The site on this anti-sigma factor antagonist from Pseudomonadota poses a mixed chemical problem. Its largely helical surface sets nonpolar patches among hydroxyl groups and charges of both signs, and an antibody Fv has to accommodate them all at once. All structures and effects on binding described here come from computer modelling, with nothing measured.

Target: MMQVDVRDDAGIVLIEPTGDIDGKTAPDFQDQVLVRVQPGARIVLNLARVPFMSSAGLRSMLLIYREAKSRGAKVVLAQVNKDIRGSMSATGFLSFFVVCDSVQDGMREAGG

Starting Fv: VH: EVKLQESGPSLVKPSQTLSLTCSVTGDSDPDSAWSWIRQFPGNRLEYMGFVDSSGRTYYNPSLKSRISITRDTSKNQYYLDLNSVTTEDTAVYYCANDGSAYWGQGTTVTVSS VL: DIELTQSPATLSVTPGNSVSISCRASQSLSGSGLGALLFWYQQKSHESPRLLIKYVDILESGIPSRFSGSGSGTDFTLSINSVETEDLAVYFCQQAEDFTFTFGGGTKLEIK

Predicted complex (target, then binder):
């Protein structure tokens, strides 16, 4: 089971997973995020404690993107490390999300 | 908008090293990955590899003993070196960014004696 | 490596009619119906390839809605509804599973 911390702050849901998102953990990660992707939801997904994301993790992120788009929710990423950003860029995935350098910037973007 | 421009020699002799430069202008993400892709006569495309901002590379296994992709962030330039070329390396070479959403115009390289 | 086989190699169509181009992978690309790392490109004569579709069915910004993608597993399709004369091009599929990037052989669309 992957540790995922969730809190609400001023109408914005902050989601903070810990650990690698790979073939073993991606299903649990995605399920914990998707329950929060409600109509009109504003979400910051803080990846500061995620060192690695595999192709399975990217597929989970794609599902999250599709669900958020379908329900009019907004998902902003924060603190994505350079290795994950490189993987996202190489596969054309980076443009699906707004990526912020800090949680504070992510909160402003999601609330905006 | 991002603009990519390939440059380098148009003619290279067999057994030599092909060296190409991709120069990038415009609003590029410095944390992007930069790819090289080539197109052979007859239209076949081959993904060659990428380099990211941390210097991590991926190389197509068919090329891995001969290829090097590097970057110079101060110049916003990305480099392809392909060693020990043969006539089978004759192709149009493209650089690309962001899952190949942005492509350069391509540069034609002929390998011939 | 995953091989991509496109068919037909050449397709001739009258403007206004619809066409489909097939891309078959040598092994399964999908997670469970969420979309694979499967892309479609258009290349007109003397031009660089142009990205049309990401992740099976997500239309790239600026691409006309007459283009669409579908498929899963090993079978993927690019569809062009009501072909226009400007659609004369070679079309390529490409996959990026686990950073194993390969292209299909291309399908030439000719306009009658």

Numbering runs sequentially along each chain. Each step edits the reference, meaning the best design so far, and is compared with it.

Heavy-chain S54T is predicted to be tolerated. Ser54, in CDR-H2, hydrogen-bonds to target Asp83, and threonine keeps that bond while also resting against target Lys82. The added contact brings no clear benefit, so the reference stands.

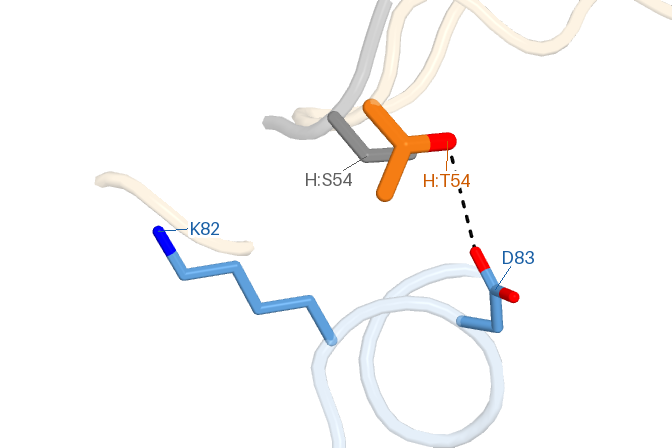
Heavy-chain S54T beside target Lys82 and Asp83, with the old side chain gray, the new one orange and the target blue. In every panel, a dashed line is a polar contact in that particular model; only those that persist from model to model count as bonds in the text.

Light-chain K54Y with F101L is expected to reduce affinity sharply. Framework Lys54 hydrogen-bonds to target Ser95 and the Gly92 backbone and lies against Phe96, whereas Phe101 in CDR-L3 only grazes target Ala90. The variant cannot be placed reliably. Losing the lysine's bonds is a plausible cause, though neither edit is tested alone.

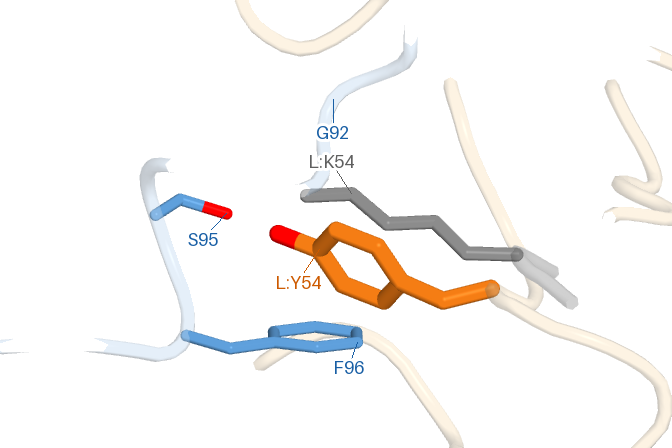
Light-chain K54Y with target Gly92, Ser95 and Phe96.

With heavy-chain D31K and light-chain F39R, predicted affinity is lower. Asp31 in CDR-H1 forms a salt bridge with target Arg85, and Phe39 in CDR-L1 brushes target Thr91. The new binding geometry is uncertain, but lysine facing arginine could turn attraction into repulsion, and Arg39 may bring a charge into a sheltered spot.

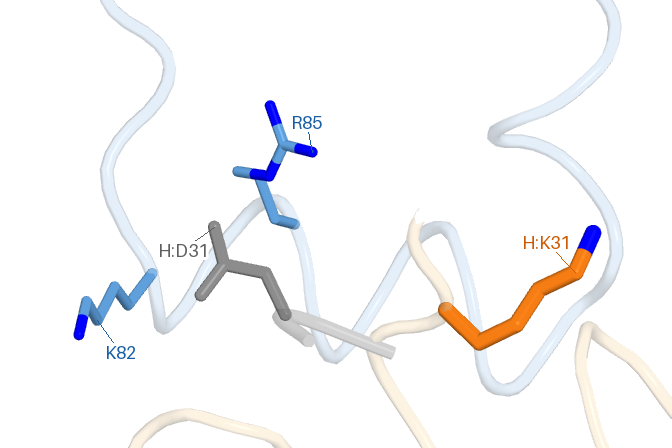
Heavy-chain D31K, overlaid on the earlier design's pose, with target Lys82 and Arg85.

Light-chain A96Y is predicted to be damaging. This CDR-L3 alanine sits just within reach of target Thr91. No dependable pose emerges for the tyrosine, so crowding by its ring is only an inference.

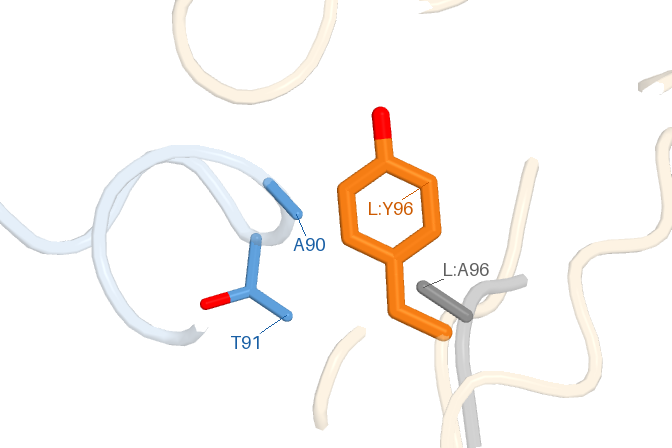
Light-chain A96Y near target Ala90 and Thr91.

Heavy-chain D52T is expected to enhance affinity greatly. Asp52 in CDR-H2 holds a negative charge close to that of target Asp83. Threonine instead hydrogen-bonds to Asp83 and fits against target Gly86, so a likely repulsion gives way to a favorable pairing. Light-chain Leu37 and Glu97 also gain contact with target Ser55, although heavy-chain Arg56 loses its bond to the Asp83 backbone. This design becomes the reference.

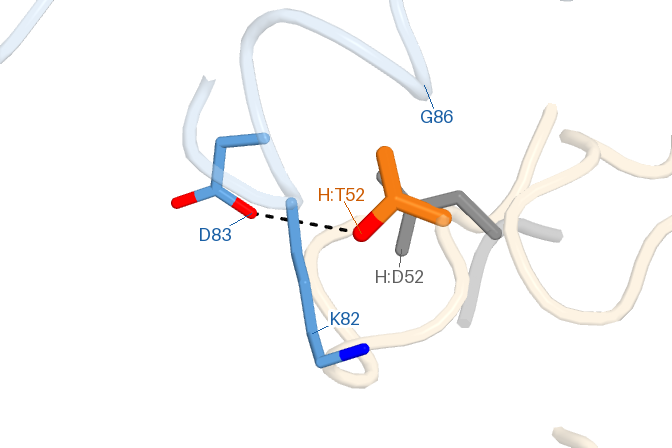
Heavy-chain D52T with target Lys82, Asp83 and Gly86.

The heavy-chain pair G99K and S100D, in CDR-H3, is predicted to be advantageous. Lys99 keeps the glycine's backbone hydrogen bond to target Ser89 and adds contact with Ala90, Thr91 and Gly92. Position 100 has no lasting contact with the target before or after. The lysine's long side chain may cover otherwise unused surface, but the gain belongs to the pair, and both edits enter the reference.

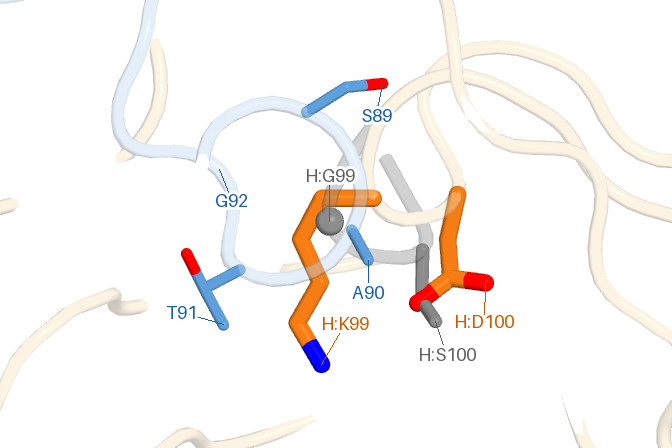
Heavy-chain G99K and S100D with target Ser89, Ala90, Thr91 and Gly92.

Predicted affinity is much lower for heavy-chain R56Y with light-chain I58D. Tyr56 in CDR-H2 leans on target Asp83 as the arginine does, but has no positive charge. In CDR-L2, Ile58 lies against target Arg66 and Phe96, which aspartate hardly reaches. Trading that nonpolar cover for a charge is probably costly. The heavy-chain links from Asp29 to target Arg85 and from Thr52 to Asp83 also break.

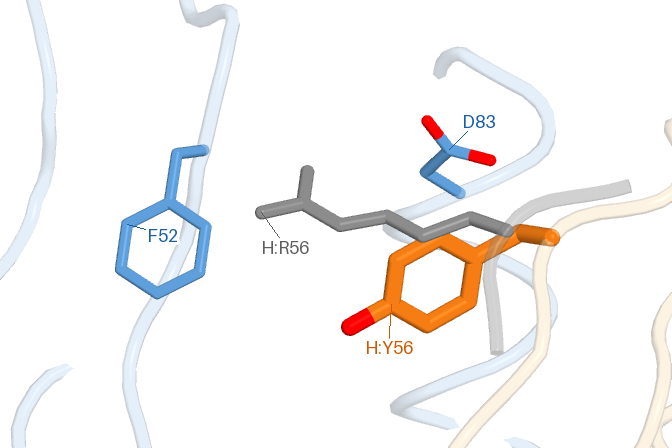
Heavy-chain R56Y with target Phe52 and Asp83.

For heavy-chain R56K with light-chain S32D, predicted affinity is higher. Lysine preserves the positive charge and the contact at target Asp83, while position 32 in CDR-L1 makes no consistent contact in either form. Light-chain Leu37 now reaches target Thr91, but the contacts do little to explain the gain. Both edits are carried into the reference.

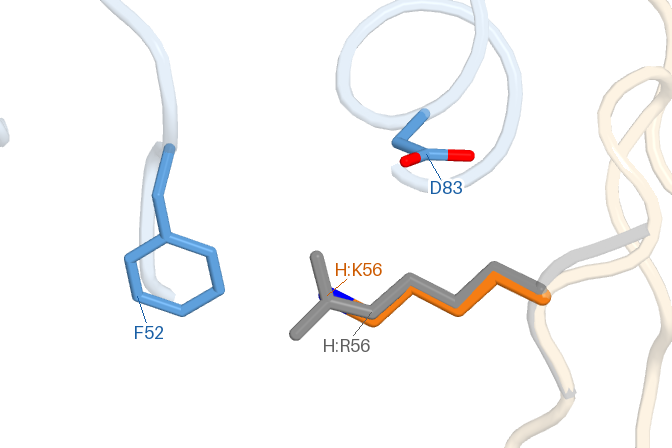
Heavy-chain R56K with target Phe52 and Asp83.

Heavy-chain S54N with light-chain F99Y is predicted to be tolerated. Asn54 gives up the bond to target Asp83 and rests on Lys82. Tyr99 in CDR-L3 retains the phenylalanine's seat among target Ser54, Ser55, Leu58, Ser87 and Thr91, and hydrogen-bonds to the backbone of Met53 and Ser54. Light-chain Tyr55 and Asp98 lose bonds elsewhere, so gains and losses may cancel. The reference is unchanged.

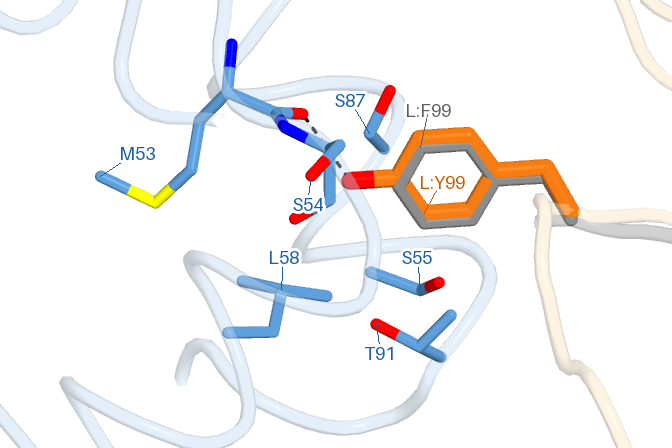
Light-chain F99Y among target Met53, Ser54, Ser55, Leu58, Ser87 and Thr91.

Light-chain L34V leaves predicted affinity about the same. Leu34 in CDR-L1 spans target Arg59 and Leu63, while the shorter valine reaches only Leu63. Light-chain Tyr55 also loses its backbone bond to target Arg66. Neither lost contact seems essential, and the reference keeps leucine.

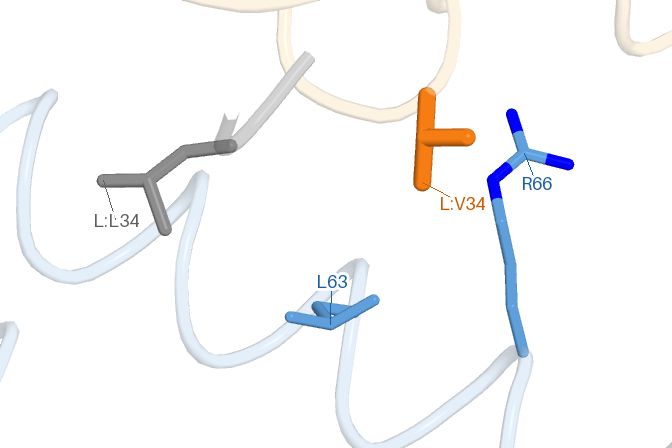
Light-chain L34V with target Leu63 and Arg66, the old binder overlaid on the new pose.

Heavy-chain A33L with light-chain A96V is predicted to be severely damaging. Ala33 in CDR-H1 nestles against target Gly86 and Ala90, with a backbone hydrogen bond to Ser89. Leucine keeps the packing but loses the bond, and heavy-chain Thr52 no longer packs against target Asp83 or Gly86. Val96 presses more closely on target Thr91 than alanine does. Extra bulk at either position may hold the partners apart.

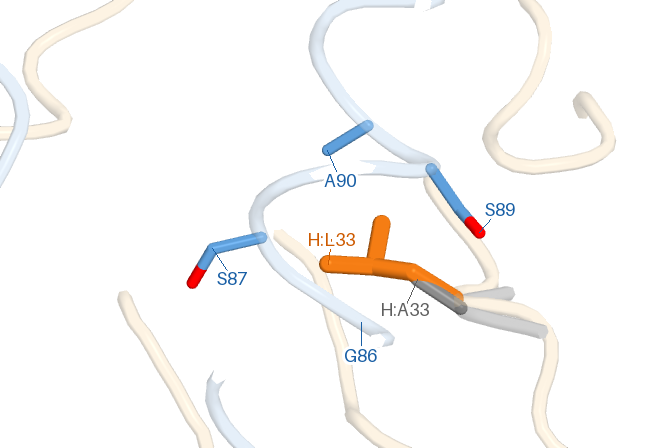
Heavy-chain A33L with target Gly86, Ser87, Ser89 and Ala90.

Heavy-chain S54W with K99H is expected to reduce affinity. Tryptophan spreads over target Asn81, Lys82 and Asp83 in place of the serine's hydrogen bond. His99 retains the backbone bond to target Ser89 and the contact with Gly92, but no longer meets Thr91. The large ring or the missing lysine could be responsible.

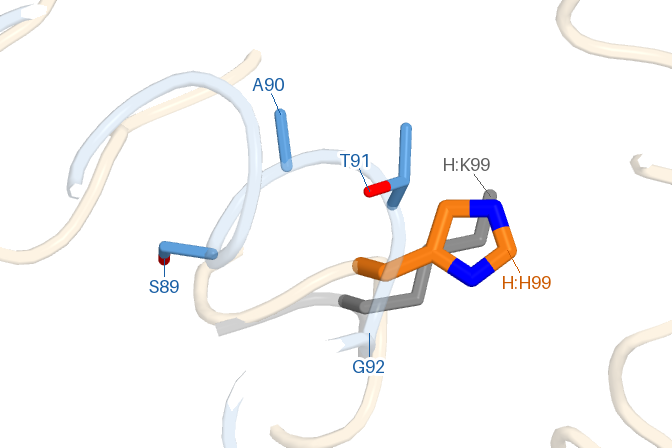
Heavy-chain K99H with target Ser89, Ala90, Thr91 and Gly92.

Heavy-chain S32P with S54G is predicted to be tolerated. Position 32 in CDR-H1 only skims target Ser89 as either residue. Gly54 loses the bond to target Asp83, while heavy-chain Asp31 and Ser53 pick up contact with Lys82. As with asparagine, the result suggests that the Ser54 hydroxyl is dispensable. The reference stays as it is.

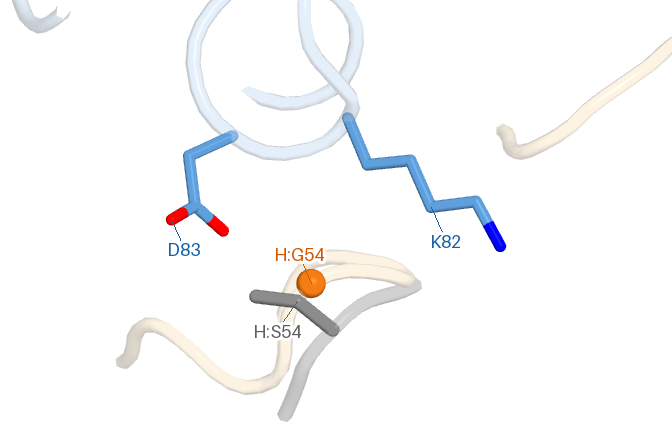
Heavy-chain S54G near target Lys82 and Asp83.

With light-chain G31Y and F99S, predicted affinity is far lower. Position 31 in CDR-L1 stays largely clear of the target either way. Ser99 gives up all the ring's packing, including that on target Leu58 and Thr91, and heavy-chain Thr52 and Lys56 disengage from target Asp83. Since the variant with Tyr99 holds its ground, losing the ring is the likelier cause, though it is not isolated.

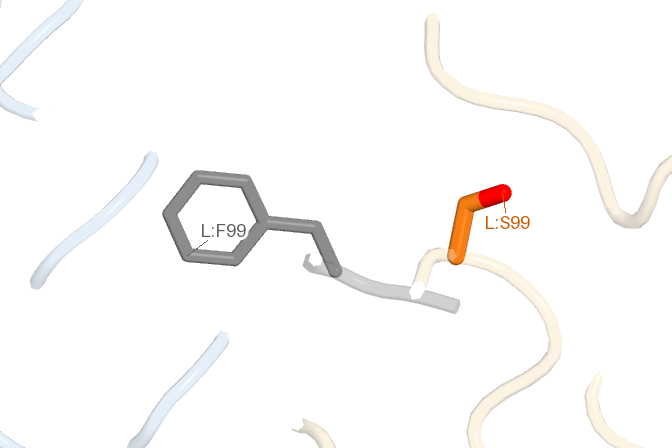
Light-chain F99S, with the old binder overlaid on the new pose and no target residue near enough to draw.

Heavy-chain T52D with K99G, restoring the starting residues, is expected to reduce affinity greatly. Asp52 again puts a like charge beside target Asp83, and a new salt bridge from heavy-chain Lys56 to Asp83 does not make up the loss. Gly99 keeps its backbone bond to target Ser89 but leaves Thr91 and Gly92. This agrees with the earlier effect of D52T alone, while the share due to position 99 remains unknown.

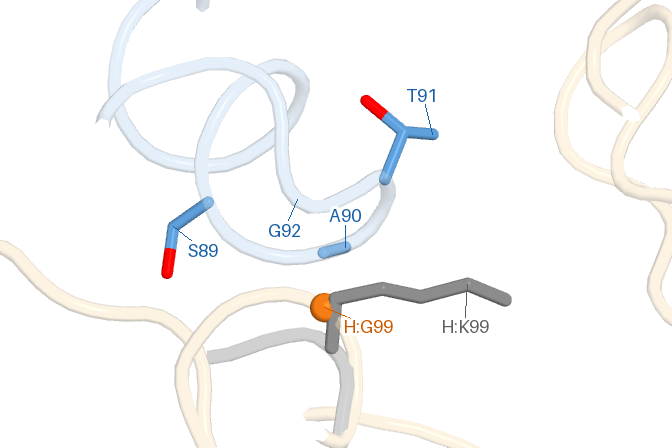
Heavy-chain K99G with target Ser89, Ala90, Thr91 and Gly92.

The best design overall carries heavy-chain D52T, R56K, G99K and S100D together with light-chain S32D. Its interface is modelled with confidence, and its predicted affinity is far higher than that of the starting Fv.

Final Fv: VH: EVKLQESGPSLVKPSQTLSLTCSVTGDSDPDSAWSWIRQFPGNRLEYMGFVTSSGKTYYNPSLKSRISITRDTSKNQYYLDLNSVTTEDTAVYYCANDKDAYWGQGTTVTVSS VL: DIELTQSPATLSVTPGNSVSISCRASQSLSGDGLGALLFWYQQKSHESPRLLIKYVDILESGIPSRFSGSGSGTDFTLSINSVETEDLAVYFCQQAEDFTFTFGGGTKLEIK

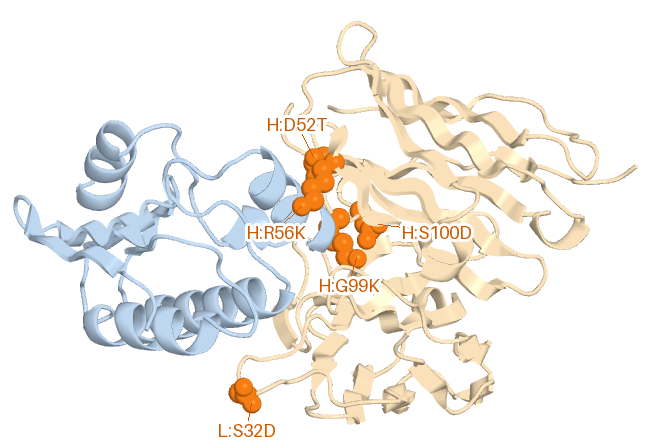
The final complex, with the target pale blue, the binder pale orange and side chains that differ from the start as orange spheres.

The predictions most clearly favor a small, neutral hydrogen-bond donor such as threonine at heavy-chain 52, and disfavor an acid there beside target Asp83. With less certainty, because the edits come in pairs, they favor lysine at heavy-chain 56 and 99, aspartate at heavy-chain 31 near target Arg85, and alanine at heavy-chain 33 against target Gly86 and Ala90.

On the light chain, the preferred pattern is an aromatic ring at 99, a small residue at 96, a nonpolar one at 58 against target Phe96, and lysine at 54 to bond with target Gly92 and Ser95. Light-chain Tyr55 lies on the target's nonpolar patch, and light-chain Asp57 and Glu97 pair with target Arg66 and Arg59, though none of them is varied. Heavy-chain 32 and 54 and light-chain 34 appear to allow modest changes. The models argue against facing like charges, stripping away nonpolar packing, and adding bulk where alanines approach the target.